Engineer: What is the target, and where does the binder sit on it?

Analyst: It is a recombinase zinc beta ribbon domain-containing protein from metagenomes, and the sequence may cover just one domain. The site spans short strands, the loops beside them and parts of nearby helices.

Engineer: The target sequence is: MKRATANQYLSKYILLRDSFPSDRDVVVCCTCGRLVSRFSNKSHAGHFIPKGMGGSSGVYYDERNCHAQGFSCNITLEGNRTEYWPFMEKKYGREVIEELRRKHRLPRRHSITEYGIMYREKYKELLKEFGLKR

The starting binder is a nanobody with this sequence: EVQLVESGGGLVQPGGSLRLSCAASGGTSGNYATGWFRQAPGKEREFVAAIDWIDRNTAYADSVKGRFTISADNSKNTAYLQMNSLKPEDTAVYYCAKVWTAYSYDWGQGTLVTVSS

Modelled complex:
Amino acid sequence: MKRATANQYLSKYILLRDSFPSDRDVVVCCTCGRLVSRFSNKSHAGHFIPKGMGGSSGVYYDERNCHAQGFSCNITLEGNRTEYWPFMEKKYGREVIEELRRKHRLPRRHSITEYGIMYREKYKELLKEFGLKR
Amino acid sequence: EVQLVESGGGLVQPGGSLRLSCAASGGTSGNYATGWFRQAPGKEREFVAAIDWIDRNTAYADSVKGRFTISADNSKNTAYLQMNSLKPEDTAVYYCAKVWTAYSYDWGQGTLVTVSS
């Protein structure tokens, strides 16, 4: 499986996971509160710990490291780290954040194909749970 | 900490209109959207509408599209729900909420809307 395809499945899963419970077509940007369509090219799966040089971090495919963000926060503000840090602390607490930082220093535990299949299946399961086709 | 205070509920005849207000006080407006939810007796709380404070993007439940309009006034830290063409099935307690994420809400106290002849 190509890296771009695996990353697409990760993004589809994260955006659906983070969708508004009463309107699954909409996500809330975790760092500014903007409402964005999860089908828009303006909605992104934003990484808390970004991809380092080489892109082989142990946390790139860790779903705790990825949350819905709008284009402005993810791209223009380069992840909006000032607001992402308090969000992560509130949602997970410091111990999970430190675990992610340690894991970031390690290589990926699985191949790109394995992560791609995992998130494809997670996405399909979540669609079924929410009664959705897409 | 931001507190939400709803107002504008009441009794109205079918086909009538009401405007609900959700005033935010205390603390800074932040990284959240504002939503309206409603709960009829014996039913689960359901989504009605939401608006963000930055771009004014909105979302609406299908049951209210075309009849209800959500808006926000940053200068007053207040969101509004204009409800037109009201039906008896719109009868519920209406709650304003801070929407921090898809899973995290801070609720107002609620305001009763009754649509009856």
């Amino acid at each position: 499986m190509k890296r771009a395809t695996a990353n697409q499945y990760l993004s589809k899963y994260i955006l659906l996971r983070d969708s508004f419970p009463s309107d699954r077509d909409v996500v809330v940007c975790c760092t500014c509160g903007r409402l964005v369509s999860r089908f828009s090219n303006k909605s992104h799966a934003g990484h808390f710990i970004p991809k380092g040089m080489g892109g082989s971090s142990g946390v790139y495919y860790d779903e705790r490291n990825c949350h819905a963000q709008g284009f402005s926060c993810n791209i223009t503000l380069e992840g909006n780290r000032t607001e992402y840090w308090p969000f992560m602390e509130k949602k997970y607490g410091r111990e999970v954040i430190e675990e992610l930082r340690r894991k970031h220093r390690l290589p990926r535990r699985h191949s790109i194909t394995e992560y791609g299949i995992m998130y494809r299946e997670k996405y399909k399961e979540l669609l079924k749970e929410f009664g959705l086709k897409r | 900490e931001v507190q939400l205070v709803e107002s504008g509920g009441g009794l109205v005849q079918p086909g009538g209109s009401l405007r609900l207000s959700c005033a935010a006080s205390g603390g800074t407006s932040g990284n959240y959207a504002t939503g309206w939810f409603r709960q009829a007796p014996g039913k689960e709380r359901e989504f009605v509408a939401a608006i963000d404070w930055i771009d004014r993007n909105t979302a609406y439940a299908d049951s209210v599209k075309g009849r209800f309009t959500i808006s926000a006034d940053n200068s007053k830290n207040t969101a509004y729900l204009q409800m037109n063409s009201l039906k008896p099935e719109d009868t519920a307690v209406y709650y304003c909420a801070k929407v921090w994420t898809a899973y995290s809400y801070d609720w107002g106290q609620g305001t009763l809307v009754t649509v009856s002849s």

How should I read the results?

Analyst: The structures are models, and every statement about binding is a prediction drawn from them, not a measurement. Residues are numbered sequentially along each chain, with no antibody numbering scheme.

Engineer: The first candidate is D55F/Y103G. In the binder, D55 of CDR2 forms a salt bridge with the target's R34, and Y103 of CDR3 hydrogen bonds to the target's D18. What happens?

Analyst: Predicted binding is much weaker than for the starting design, and no reliable pose emerges. Phenylalanine has no charge to pair with arginine, and glycine has no side chain to reach aspartate. Either loss could be responsible.

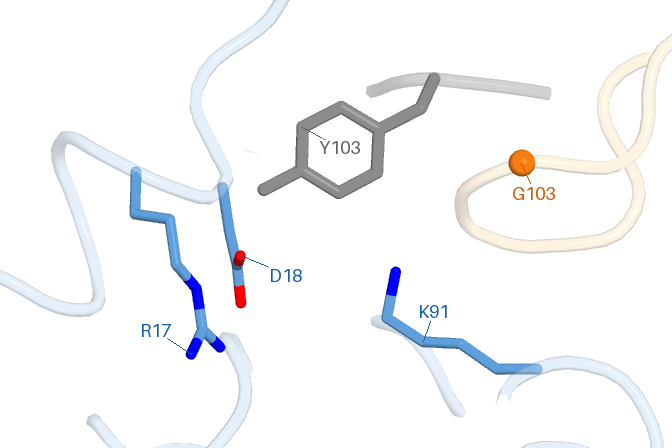
Y103G is laid onto the earlier pose near the target's R17, D18 and K91, with the old side chain in gray, the new residue in orange and target residues in blue. Here and below, any dashes link polar atoms that lie close in one sampled model; the text follows the consensus of the predictions, so the two can differ.

Engineer: What about Y32R/A50F? The binder's Y32, in CDR1, only grazes the target's C32 and G33, while A50, in CDR2, rests against the target's F20.

Analyst: This pair also gives far weaker predicted binding, without a trustworthy placement. A phenyl ring may not fit where alanine's methyl meets F20, and arginine adds a positive charge not far from the target's R34. I can't separate those possibilities.

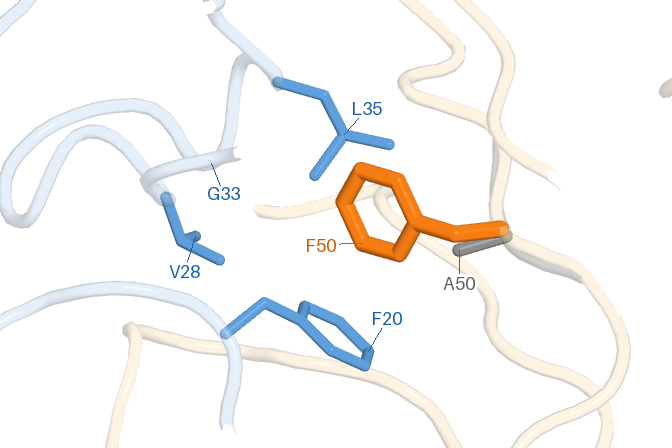
A50F is laid onto the earlier pose, with the target's F20, V28, G33 and L35.

Engineer: A102P changes a CDR3 alanine that lies against the target's S19 and F20. How does it fare?

Analyst: Modelled binding becomes much weaker, and the binder's position is uncertain. Proline restricts the backbone and removes its amide hydrogen, so it may prevent the loop shape that fits here.

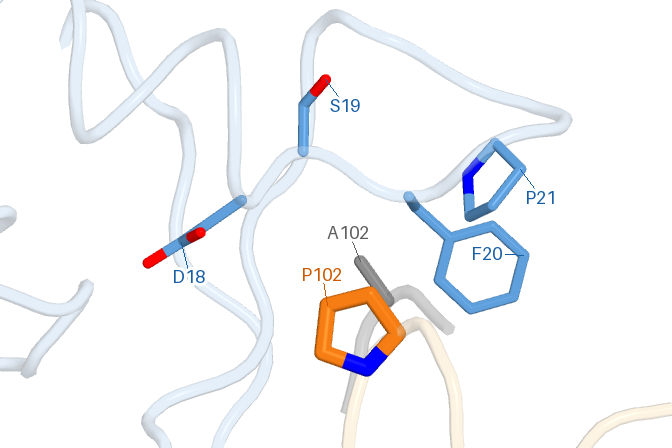
A102P is laid onto the earlier pose beside the target's D18, S19, F20 and P21.

Engineer: Then there is D52S, in CDR2. The aspartate sits against the target's R34 and hydrogen bonds to the backbone of its L35.

Analyst: The prediction is for far weaker binding, with no dependable complex to inspect. Serine can form hydrogen bonds, but it is shorter and neutral. It may fall short of that backbone, and it offers no negative charge beside the arginine.

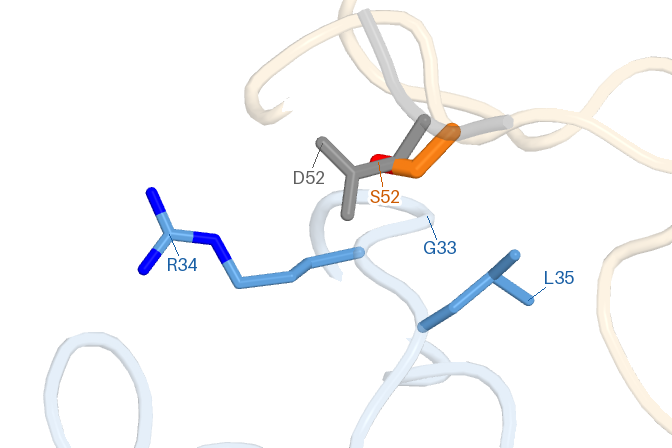
D52S is shown with the target's G33, R34 and L35.

Engineer: D52E/Y103Q replaces that same aspartate at the target's R34 and L35, along with the tyrosine bonded to the target's D18. What comes out?

Analyst: Much weaker predicted binding again, and no convincing pose. Glutamate keeps the charge but is longer, which could spoil the hydrogen bond geometry. Glutamine lacks tyrosine's ring and reach. Since both change together, neither can take the blame alone.

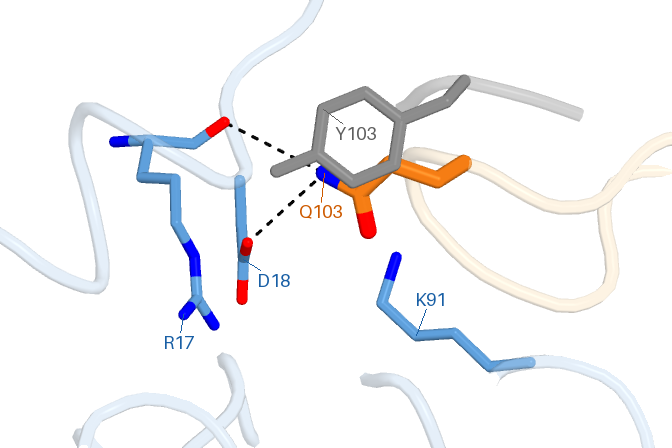
Y103Q is shown near the target's R17, D18 and K91.

Engineer: How about A50Y/A59T, both in CDR2? A50 contacts the target's F20, and A59 just brushes the target's D23, V26 and L35.

Analyst: Computed binding is far weaker, and the nanobody finds no clear placement. Both aromatic replacements for A50 accompany a large loss, which suggests limited room beside F20. Each comes with a second mutation, though, and here the polar threonine could contribute.

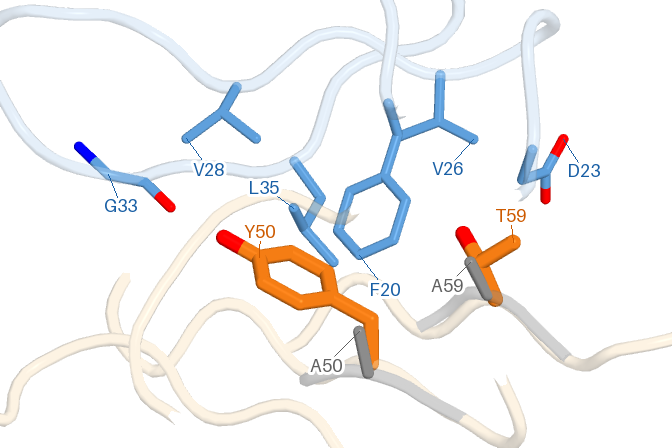
A50Y/A59T is laid onto the earlier pose among the target's F20, D23, V26, V28, G33 and L35.

Engineer: A33Q is in CDR1, where the binder's alanine is tucked against the target's L35. What does it do?

Analyst: It leaves predicted binding much weaker, with the pose unresolved. Glutamine is considerably larger than alanine, so crowding against the target's strand is a likely cause.

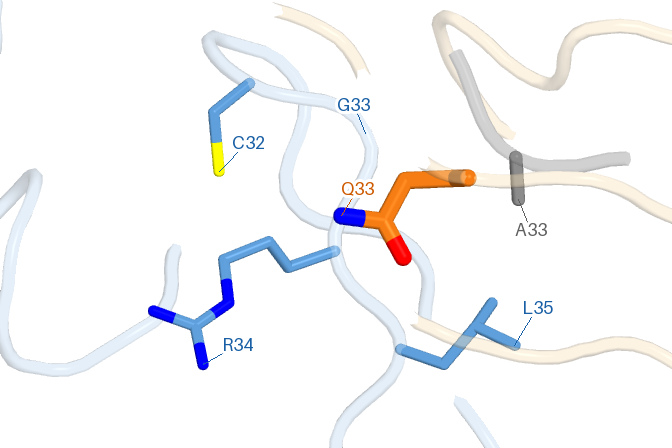
A33Q is shown beside the target's C32, G33, R34 and L35.

Engineer: And D55A by itself, at the binder's aspartate that pairs with the target's R34?

Analyst: Binding is expected to be far weaker, and no credible pose remains. This isolates position 55. Alanine is unlikely to clash, so the missing salt bridge is the natural explanation, and the same loss could account for the D55F/Y103G result.

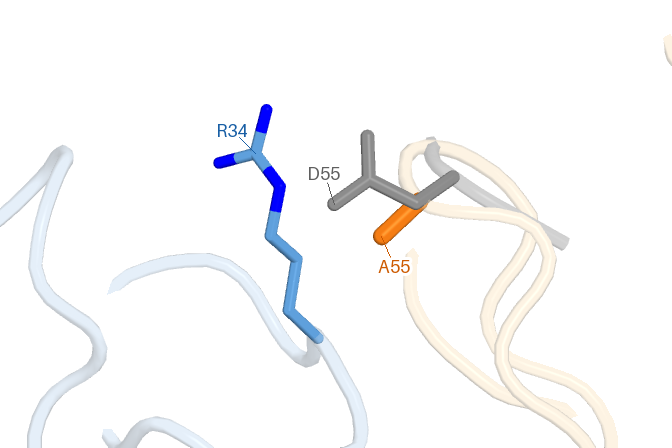
D55A is laid onto the earlier pose next to the target's R34.

Engineer: A59V takes the CDR2 alanine that lightly touches the target's D23, V26 and L35. What is the result?

Analyst: Predicted binding is stronger, making this the best design so far. V59 now presses against the target's D23 and V26. The binder's D52 also gains packing on the target's L35, while N57 loses it. Valine's extra methyl groups probably fill space that alanine leaves open. Threonine is similar in size, but its polarity or the accompanying A50Y could explain that earlier result.

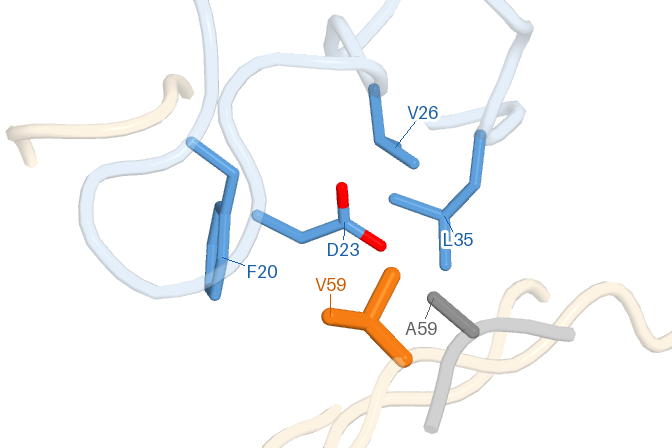
A59V is shown with the target's F20, D23, V26 and L35.

Engineer: With A59V carried forward, what about I54L? This CDR2 isoleucine nestles against the target's C32 and R34.

Analyst: Against the best design so far, modelled binding is much weaker, and the pose is no longer reliable. Leucine has the same mass and similar hydrophobicity, but branches farther from the backbone. That suggests shape matters at this contact.

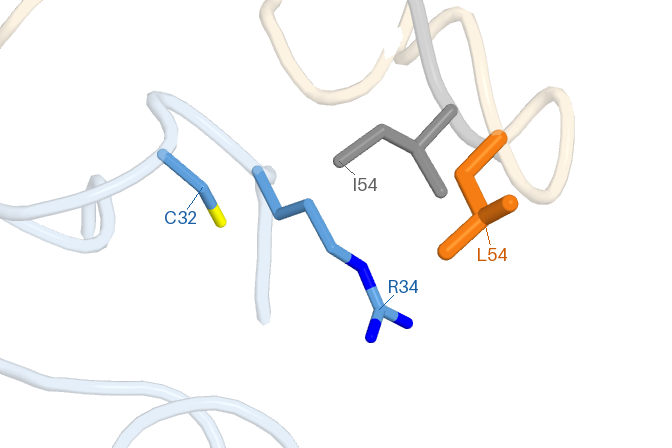
I54L is shown beside the target's C32 and R34.

Engineer: Y105W changes a CDR3 tyrosine that has only glancing contact with the target's F20 and P21.

Analyst: Far weaker binding is predicted, with no settled placement. Such light contacts don't explain so large an effect. The bigger ring might disturb CDR3 itself, but that is a guess.

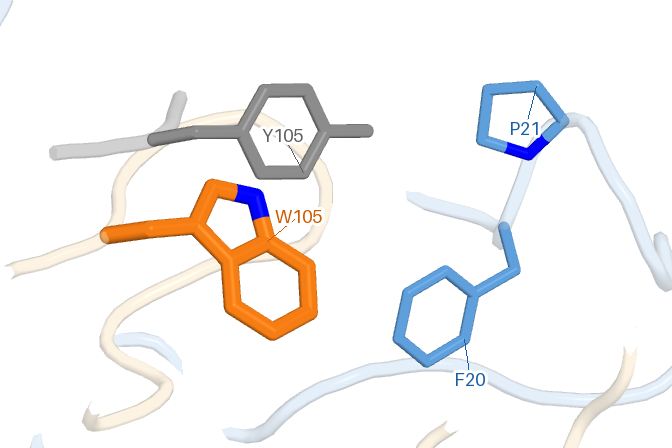
Y105W is shown near the target's F20 and P21.

Engineer: Consider D52N/N57D in CDR2. D52 now lies against the target's R34 and L35, and both binder residues hydrogen bond to the L35 backbone.

Analyst: Predicted binding is much weaker, and the pose shifts. N52 keeps the backbone hydrogen bond and the R34 contact, but loses packing on L35. D57 gives up its backbone bond and forms a salt bridge with the target's K42.

In the binder's framework, F37 gains contact with the target's F20, and F47 trades packing on the target's S22 for a backbone hydrogen bond there and packing on L35. The binder's N31 loses a hydrogen bond to the target's E83, and I54 leaves the target's C32. Moving the negative charge may favor a poorer arrangement, despite the new salt bridge, though neither mutation is isolated.

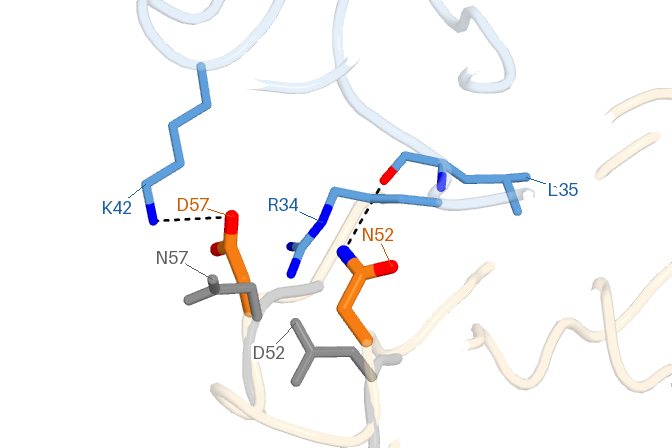
D52N/N57D is shown with the old binder laid onto the new pose, near the target's R34, L35 and K42.

Engineer: What about N31T/S104L? N31, in CDR1, contacts the target's C32 and hydrogen bonds to its E83. S104, in CDR3, hardly reaches the target's K90.

Analyst: This pair yields stronger predicted binding and becomes the best design so far. T31 loses the E83 bond and only skims the target's C32 and G33, whereas L104 settles against the target's F87, K90 and K91. The binder's Y32 gains a backbone-to-backbone hydrogen bond with the target's C32, and W100 gains packing on F87. The binder's V59 and A102 lose packing on the target's D23 and S19, respectively.

Leucine suits an aromatic ring flanked by the hydrocarbon stems of lysines, so it is a plausible source of the gain. But threonine may help reposition CDR1, and the credit stays with the pair.

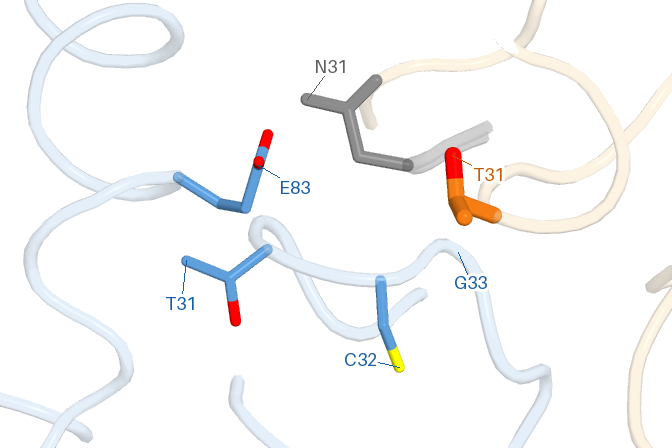
N31T is shown with the target's T31, C32, G33 and E83.

Engineer: On that design, which carries A59V/N31T/S104L, how does Y32M do? The binder's Y32 has that backbone bond to the target's C32.

Analyst: Predicted binding is essentially unchanged, so the best design so far keeps its tyrosine. M32 makes the same bond, and the binder's V59 regains contact with the target's D23. A bond between backbones needs no particular side chain, which probably explains why methionine is tolerated.

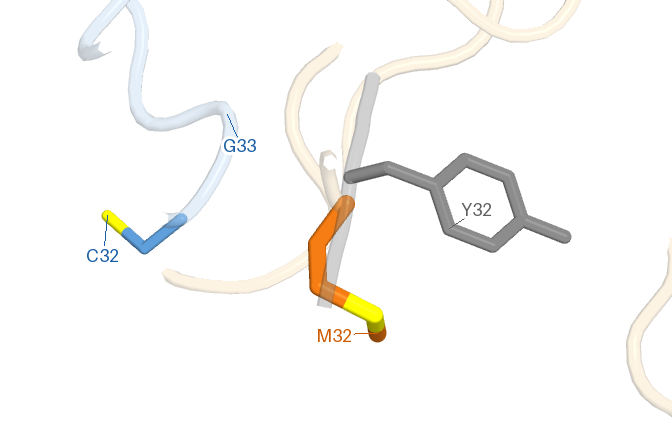
Y32M is shown beside the target's C32 and G33.

Engineer: A33L returns to the binder's CDR1 alanine, which now rests on the target's G33.

Analyst: Here computed binding is far weaker, with no pose to trust. Polar glutamine and nonpolar leucine both fare poorly at this position, which points to size. The target's glycine allows a close approach that a longer side chain would probably obstruct.

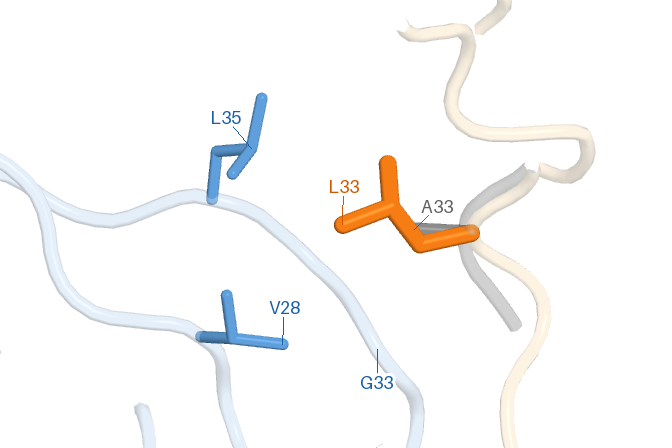
A33L is shown with the target's V28, G33 and L35.

Engineer: And T101S, where the CDR3 threonine leans on the target's F87?

Analyst: Binding is predicted to be stronger, and the mutation is kept. S101 still lies against F87, so that contact doesn't explain the gain. Removing a methyl group might let the loop settle more comfortably.

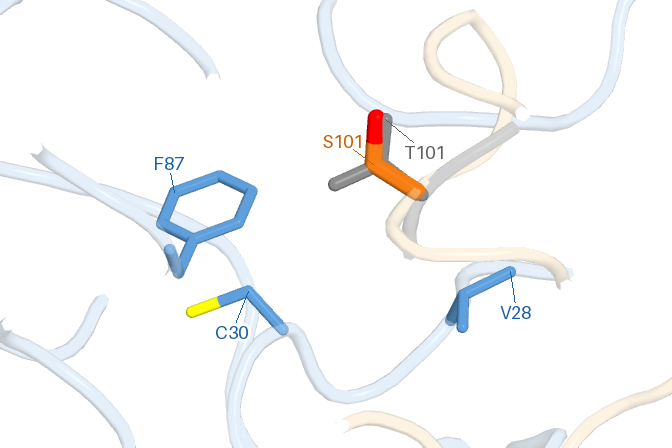
T101S is shown near the target's V28, C30 and F87.

Engineer: Which design is best overall?

Analyst: The one carrying N31T/A59V/T101S/S104L. Its predicted binding is far stronger than the starting design's, and its interface is modelled with confidence. Its sequence is: EVQLVESGGGLVQPGGSLRLSCAASGGTSGTYATGWFRQAPGKEREFVAAIDWIDRNTVYADSVKGRFTISADNSKNTAYLQMNSLKPEDTAVYYCAKVWSAYLYDWGQGTLVTVSS

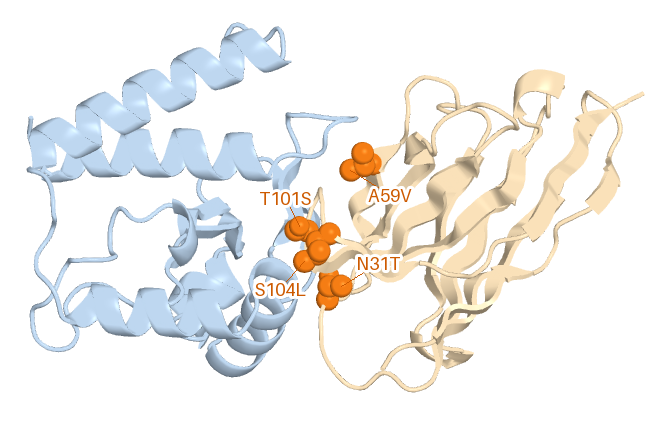
The final complex shows the target in pale blue and the binder in pale orange, with side chains that differ from the start as orange spheres.

Engineer: So what does this target want from a binder?

Analyst: The predictions favor a precise fit around the target's R34 and L35. That means aspartate at binder position 55 for the salt bridge, D52 and N57 for hydrogen bonds to the L35 backbone, and isoleucine at 54 against C32 and R34. Nearby, they favor a small alanine at binder position 33 and valine at 59, against the target's V26. The framework's F47 covers the target's F20 and S22, while CDR1 positions 30 and 32 bond through their backbones to the target's E83 and C32.

At the target's helix bearing F87, K90 and K91, the favored CDR3 has hydrophobic W100 and L104 with a small S101, and D106 pairs with K90. In the final model, the binder's V99 contacts the target's V28, and Y103 lies against the target's P21 and hydrogen bonds to R24.

The predictions argue against removing the binder's negative charges near R34, enlarging A33, or using leucine at 54, proline at 102 or tryptophan at 105. Aromatic rings at 50 and replacements for Y103 also look unfavorable, although those appear only alongside other mutations.